Researcher: The target is 5-oxoprolinase from Sphingobacterium, possibly a single domain of it: MQTPHELYQHLVQNFHHYSIKELVNLNNDLVRNASWGTQKAAFRTAVLNSLARKGVNLSRIISHDDGFTTVQLVAVELGEDNTLIPLAC

The starting minibinder is: SNHMSLAVVIALLIELLKSVLNYFRENGLSKKEFKKEVRKVLRTFEEDLDDSDKRRFRRVIRKVEDFFEENPDISIRDVFREVRRMFRELLN

The two are predicted to dock like this:
Amino acid sequence: MQTPHELYQHLVQNFHHYSIKELVNLNNDLVRNASWGTQKAAFRTAVLNSLARKGVNLSRIISHDDGFTTVQLVAVELGEDNTLIPLAC
Amino acid sequence: SNHMSLAVVIALLIELLKSVLNYFRENGLSKKEFKKEVRKVLRTFEEDLDDSDKRRFRRVIRKVEDFFEENPDISIRDVFREVRRMFRELLN
Repeated sequence: MQTPHELYQHLVQNFHHYSIKELVNLNNDLVRNASWGTQKAAFRTAVLNSLARKGVNLSRIISHDDGFTTVQLVAVELGEDNTLIPLAC
Repeated sequence: SNHMSLAVVIALLIELLKSVLNYFRENGLSKKEFKKEVRKVLRTFEEDLDDSDKRRFRRVIRKVEDFFEENPDISIRDVFREVRRMFRELLN
């Protein structure tokens, strides 16, 4: 099996041709699906990196709690100004 | 734009390094290989930064390399924690 880094690199390469909408849907599928094991974080990181490379603003899903910068594991929608907006539970 | 902010890059970097740590722990893989994988991850994320942030990022990479040399037997969990702390300090 690939390392998480190798998986990440392959996914980022493949996601070049994905639309912003498709990547948002992938994030939401990953958040809702618990079956991905230890590779889920690498997959989701690749989705988010690809969104950021396409100019999507991730600031609303980055938290700085307790001095740690962390990515929130949340479903999102694409808001105005290409900003990811966390969806309520 | 074509370049990600330093805060976003560091957040994503830490998420991927945590996944790598868990993979190495679950599969009982070597400390030497973990450090090698950490270096690869850092090089990958450096590419997402503009030139100014890239220079700052590289200074932290050098600190990571010095840390690896000074601490050959440190656990992979502690390697992850120290690397995370060094990059977090860059945001302060």

Modeller: All the structures and binding outcomes here are computational estimates, and none has been measured.

Researcher: What happens with A11R, V41T and F45L in the binder?

Modeller: A large predicted loss. In the starting design, Ala11 on helix 1 sits against target Ile62, while Val41 and Phe45 on helix 2 meet target His5 and Tyr8. The mutant cannot be placed reliably. Arginine may be too bulky for the alanine's spot, but any of the substitutions could be responsible.

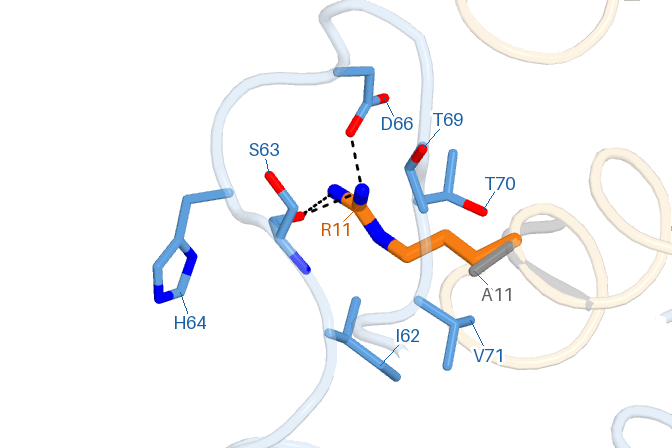
A11R near target Ile62, His64 and Val71, with the old side chain gray, the new one orange and target residues blue. Dashes in these pictures mark polar contacts in a single prediction; a bond that most other predictions lack is treated as absent in the text.

Researcher: And E15D, F45Y and R88D?

Modeller: That mutant is expected to be a weaker binder. On helix 1, the shorter Asp15 loses Glu15's contact with target Val71. Tyr45 still meets target Tyr8, and Asp88 on helix 4 keeps arginine's contact with target Phe68 while adding hydrogen bonds to Thr69. Binder Thr44 also loses its hydrogen bond to target Gln9, so the losses may outweigh the new bonds.

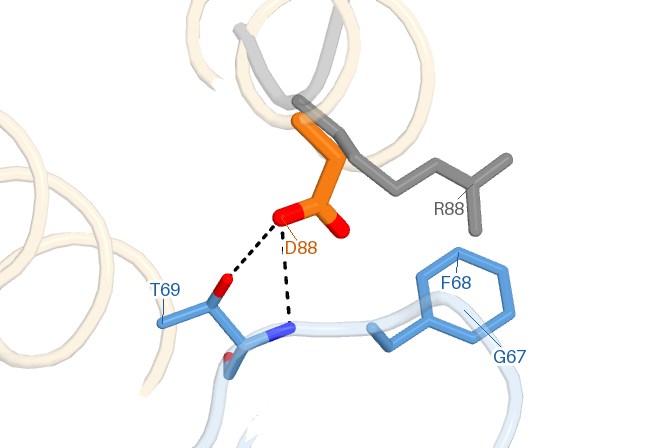
R88D beside target Gly67, Phe68 and Thr69.

Researcher: How about E26D, V41E and R88K?

Modeller: The combination is computed to be unfavorable. Position 26 on helix 1 only grazes target Thr38 either way. Glu41 puts a charge against target His5 where valine was nonpolar, and Lys88 shifts from target Phe68 to Gly67. Binder Glu37 also loses its hydrogen bond to target Thr3. No single cause stands out.

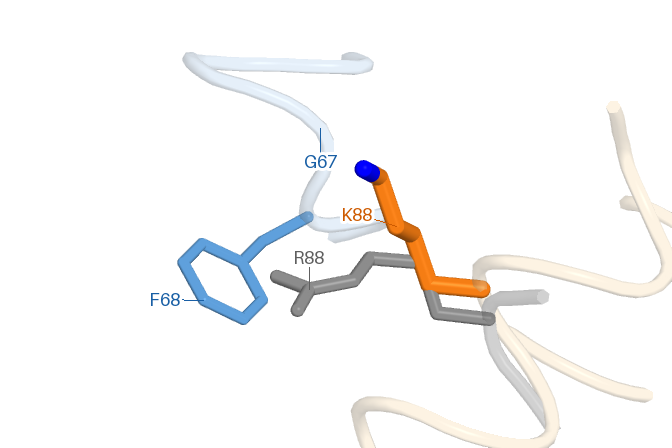
R88K with target Gly67 and Phe68.

Researcher: What do Y23M, K40R and D48S do?

Modeller: They are expected to make a much weaker binder. Met23 on helix 1 still covers target Thr3 and Pro4 but lacks tyrosine's ring and its hydrogen bond to the Met1 backbone. On helix 2, position 40 stays marginal to target His5. Asp48 had a hydrogen bond to target Asn49 and a salt bridge with Arg53; the short serine only hydrogen-bonds to Arg53.

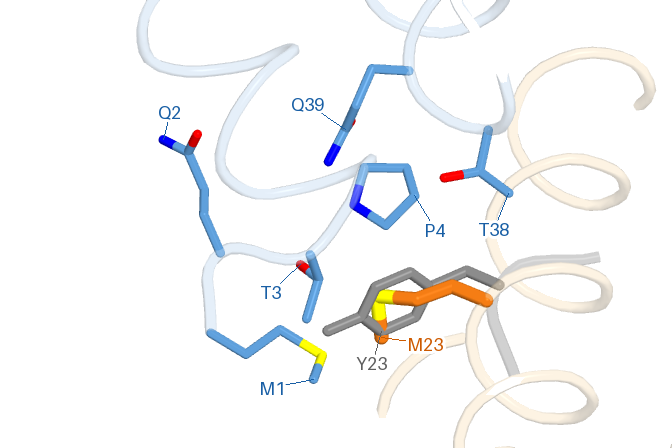
Y23M near target Met1, Thr3 and Pro4.

Researcher: Take S1V, L12E and E37D.

Modeller: The predicted loss is large. Leu12 on helix 1 rests against target Thr45, Leu48 and Asn49. Glutamate hydrogen-bonds to Thr45 but leaves the other two, and its charge probably suits this partly nonpolar patch poorly. The shorter Asp37 on helix 2 loses the hydrogen bond to target Thr3. At the binder's tip, Ser1 made little contact and valine makes none that lasts.

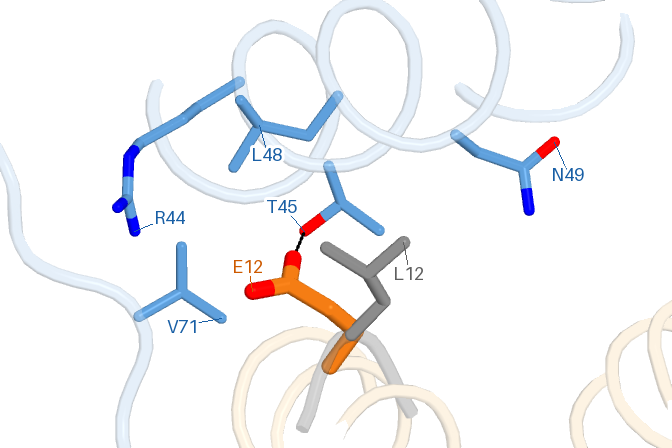
L12E among target Thr45, Leu48, Asn49 and Val71.

Researcher: What about Y23Q, D48Q and R84K?

Modeller: Together they are computed to be strongly unfavorable. Gln23 hydrogen-bonds to the backbone of target Gln2 but loses the Met1 bond and the Thr3 contact. Gln48 keeps the bond to target Asn49 without the Arg53 salt bridge, and Lys84 on helix 4 gives up a faint contact with target Phe68. Both replacements of the ring at 23 have accompanied large predicted losses, so it may matter.

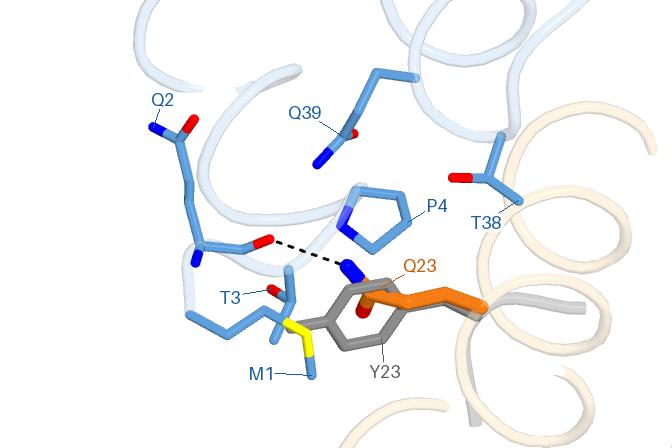
Y23Q near target Met1, Gln2, Thr3 and Pro4.

Researcher: And with E15K, V20G and E37H?

Modeller: Predicted binding falls sharply, with no dependable arrangement of the complex. In the current lead, still the starting design, these positions meet target Val71, Pro4 and Thr3, respectively. Glycine removes the side chain facing Pro4 and could loosen helix 1, while lysine reverses a charge.

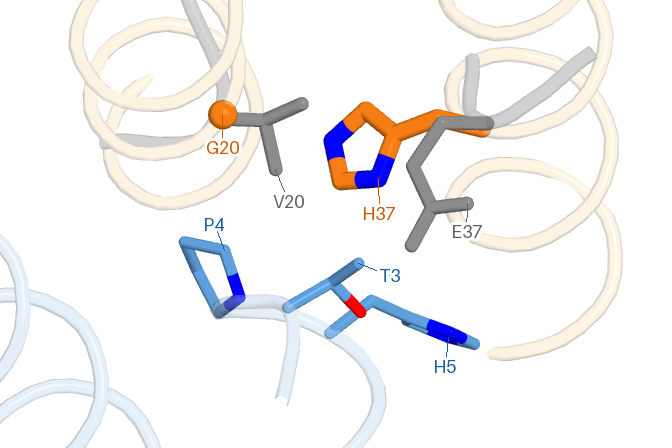
E37H and V20G around target Thr3, Pro4 and His5.

Researcher: How do E26L, F45L and L91N fare?

Modeller: They give a predicted loss. Leu26 makes fuller contact with target Thr38, Leu45 still meets Tyr8, and Asn91 on helix 4 turns a glancing contact with target Thr69 into a hydrogen bond. The contacts don't explain the result, though leucine might fit against Tyr8 less well than an aromatic ring.

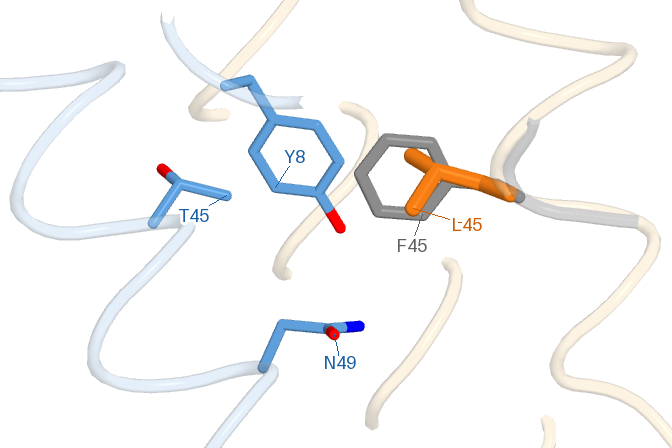
F45L with target Tyr8, Thr45 and Asn49.

Researcher: What comes of M4H, L16K and R88L?

Modeller: A much weaker binder is expected, and its position on the target is uncertain. Met4, in the opening loop, lay against target Ala52, and Arg88 against Phe68. Leu16 on helix 1 nestled among target Pro4, His5, Tyr8 and Ala42. Burying a charged lysine there is a plausible cause.

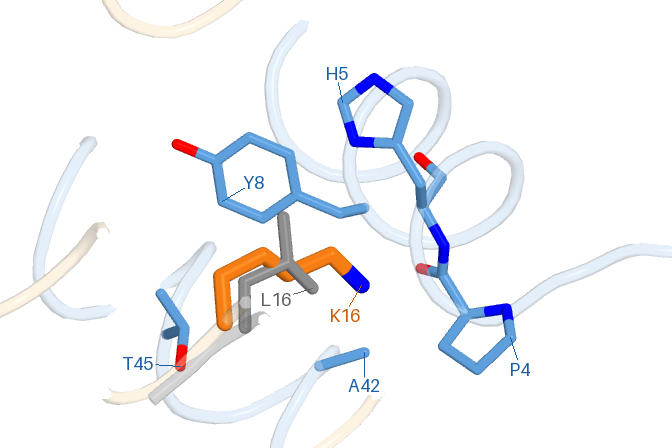
L16K among target Pro4, His5, Tyr8 and Ala42.

Researcher: Suppose we have L16S, S19R and D48S.

Modeller: That is computed to be highly unfavorable, again without a trustworthy placement. Serine is probably too small and polar to fill Leu16's pocket. On the same helix, arginine may crowd the spot where Ser19 touched target Pro4 and hydrogen-bonded to the Thr38 backbone. Ser48 also removes the charge that paired with target Arg53.

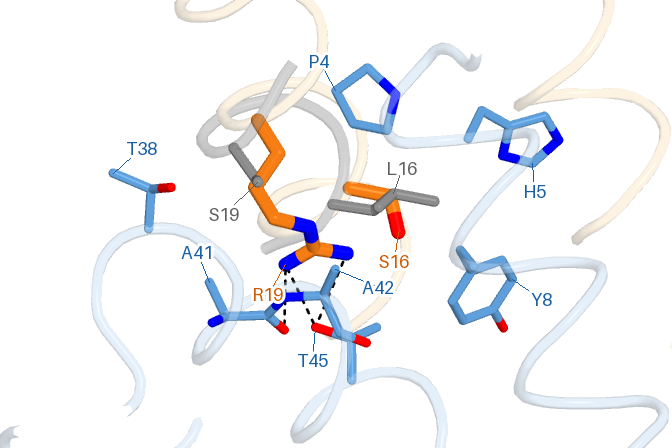
S19R and L16S near target Pro4, Tyr8, Thr38 and Ala42.

Researcher: What about M4Y, E26A and R88H?

Modeller: Predicted binding is essentially unchanged, so the current lead stays. Tyr4 keeps the contact with target Ala52 and adds hydrogen bonds to Asn49 and Arg53. Ala26 loses a faint contact with target Thr38, and His88 still meets Phe68. These positions seem tolerant, although opposing effects could cancel.

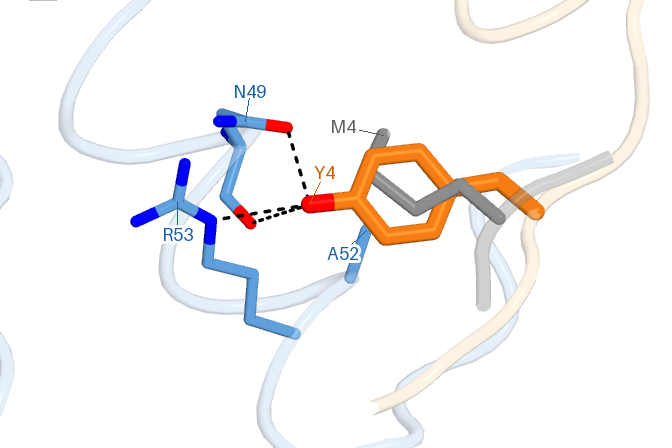
M4Y beside target Asn49, Ala52 and Arg53.

Researcher: And A11S, E26H and V41Y?

Modeller: There is a large predicted loss, and no clear binding arrangement emerges. Serine brings a polar group toward target Ile62, and tyrosine may be too big for valine's place against target His5. Position 26 had little contact to lose, but its effect can't be separated out.

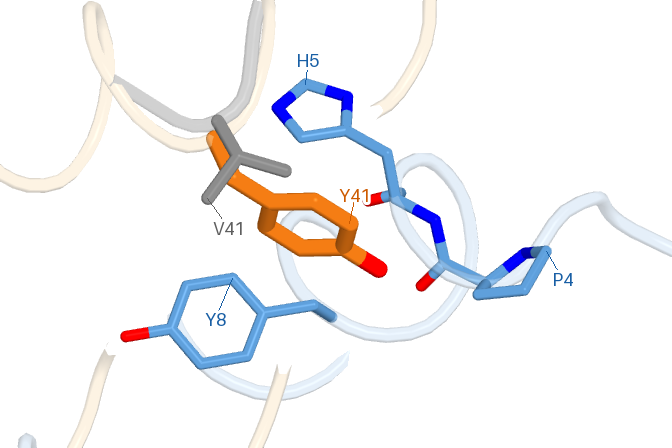
V41Y near target Pro4, His5 and Tyr8.

Researcher: How does the binder respond to L12I, E15W and E37T?

Modeller: It is expected to be far weaker, and cannot be positioned with confidence. Isoleucine changes the shape presented to target Thr45 and Leu48, tryptophan adds bulk near Val71, and threonine may be too short to reach Thr3. Those are only possible explanations.

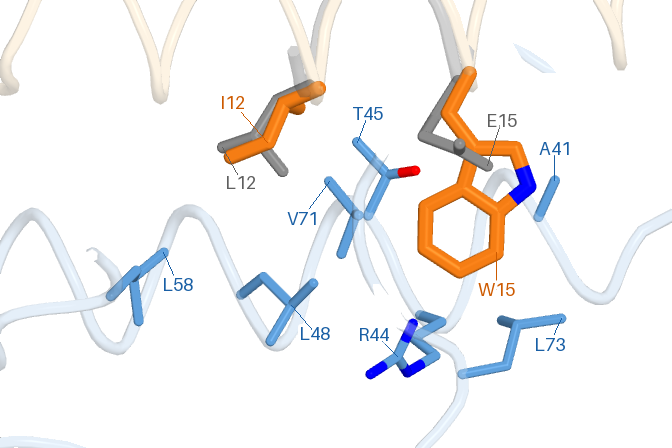
L12I and E15W near target Thr45, Leu48 and Val71.

Researcher: What do A7L, L12A and R88H give?

Modeller: A predicted loss. Ala7 on helix 1 only brushed target Thr69, whereas leucine reaches Ile62 and His64. His88 adds hydrogen bonds along target Gly67 to Thr69. Ala12, however, loses target Leu48 and scarcely reaches Thr45 and Asn49, which suggests that added contacts elsewhere can't compensate for emptying this site.

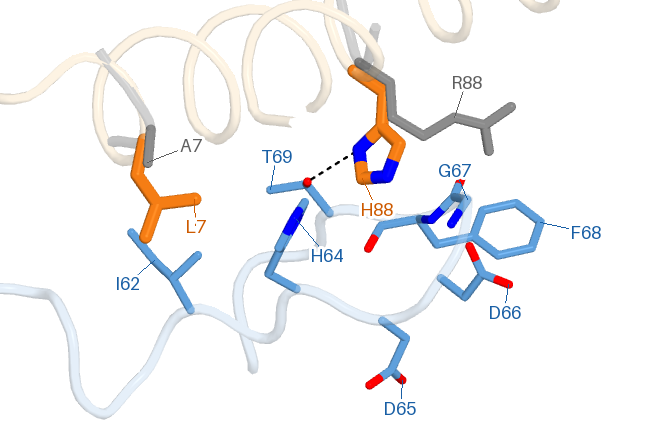
R88H and A7L near target Ile62, His64, Phe68 and Thr69.

Researcher: Consider L12I, Y23F and E37Q.

Modeller: The mutant is computed to be unfavorable. Ile12 retains leucine's partners. Phe23 stays against target Thr3 and Pro4 but cannot hydrogen-bond to Met1. Gln37 loses the hydrogen bond to target Thr3 and drifts from His5. Every mutant replacing Glu37 has been predicted weaker, though always with other substitutions present.

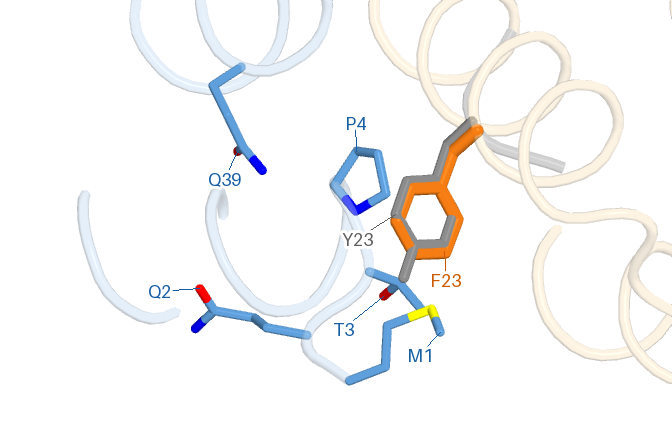
Y23F beside target Met1, Thr3 and Pro4.

Researcher: And A7E, Y23F and R88S?

Modeller: This one is expected to be a stronger binder and becomes the current lead, carrying all three substitutions forward. Glu7 reaches target Ile62 and His64, hydrogen-bonding to the histidine. Ser88 trades the contact with target Phe68 for a hydrogen bond to the Thr69 backbone. Phe23 keeps a ring against target Thr3 and Pro4, so the hydroxyl appears dispensable. That also points toward Ile12 or Gln37 as the previous mutant's problem.

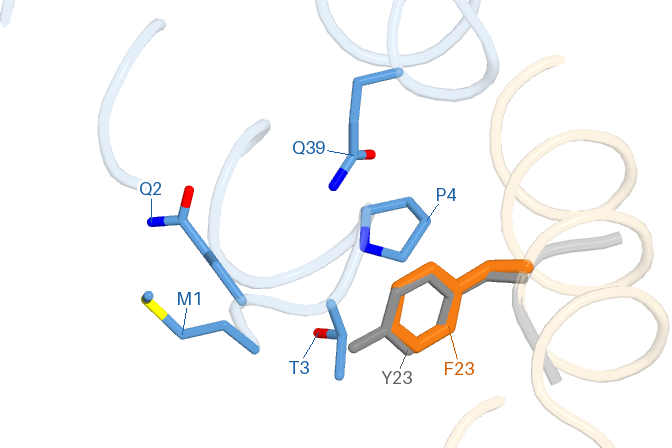
Y23F with target Thr3 and Pro4.

Researcher: From there, what about V8A, L12W and F45L?

Modeller: They bring a large predicted loss against the current lead. Val8 on helix 1 met target Leu58 and Ile62, which alanine largely abandons. Trp12 spreads onto those residues and Val71, and Leu45 stays against target Tyr8. Binder Glu7 loses its hold on target His64, so the bulky tryptophan may be displacing the helix despite touching more of the target.

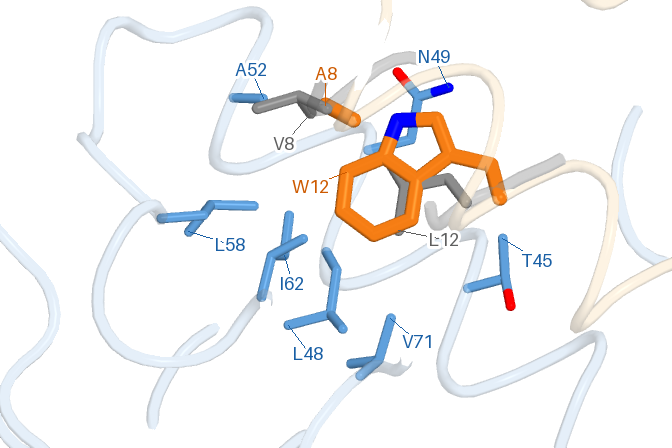
L12W and V8A near target Leu48, Leu58, Ile62 and Val71.

Researcher: What happens with M4L, E15Q and D48Q?

Modeller: A predicted gain, and all three are kept. Leu4 extends from target Ala52 to Arg53. Gln15 retains target Val71 and adds a hydrogen bond to Thr45. Gln48 gives up the salt bridge but hydrogen-bonds to target Asn49 and Arg53, also lying against the arginine. Binder Ser19 loses its bond to target Thr38. Since D48Q also appeared in a mutant predicted to be much weaker, it can't take the credit alone.

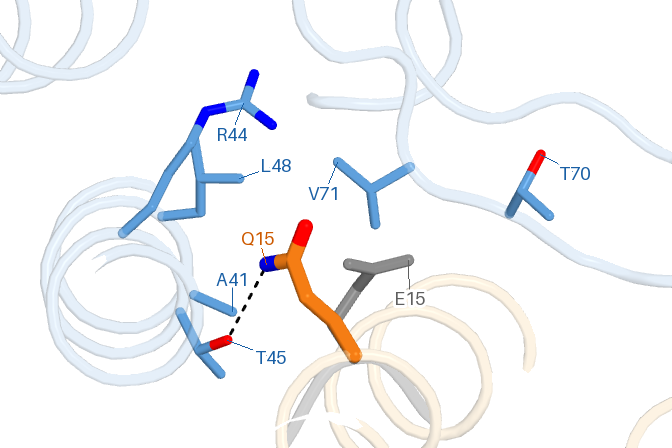
E15Q near target Thr45 and Val71.

Researcher: Which design is best overall?

Modeller: That last mutant, with M4L, A7E, E15Q, Y23F, D48Q and R88S. It is expected to be a much stronger binder than the starting design, and its interface is modelled with confidence: SNHLSLEVVIALLIQLLKSVLNFFRENGLSKKEFKKEVRKVLRTFEEQLDDSDKRRFRRVIRKVEDFFEENPDISIRDVFREVRRMFSELLN

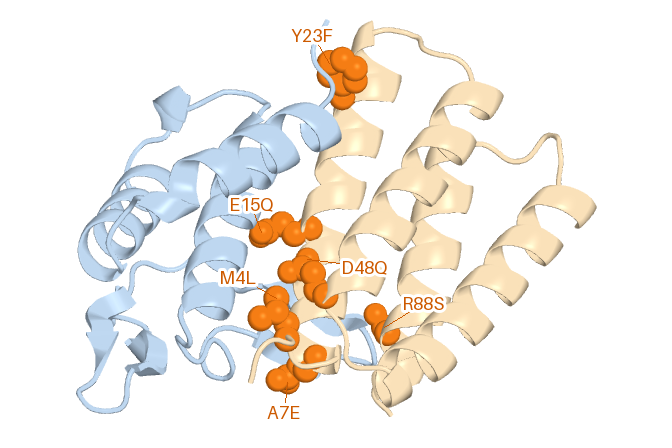
The whole final complex, with the target pale blue, the binder pale orange and side chains that differ from the start as orange spheres.

Researcher: What does this target want from a binder?

Modeller: The predictions favor a nonpolar core, mostly on helix 1: Leu12 against target Thr45 and Leu48, Leu16 among target Pro4, His5, Tyr8 and Ala42, and compact Val8 and Ala11 facing target Leu58 and Ile62. Around target Pro4, they favor small Ser19, Val20 and an aromatic ring at 23. Helix 2 contributes Val41 against target His5 and Phe45 against Tyr8.

Around that core, they favor polar side chains long enough to reach a partner: Glu7 to target His64, Gln15 to Thr45, Glu37 to Thr3, and Gln48 to Asn49 and Arg53. Positions 4, 26 and 88 look more flexible, with Ser88 bonding to the target's Thr69 backbone.

They disfavor charged or very small residues at 12 and 16, extra bulk at 11, 12 or 41, and shorter side chains at 15, 37 or 48. Each preference is an inference from substitutions made in groups, and added contacts alone often brought no predicted gain.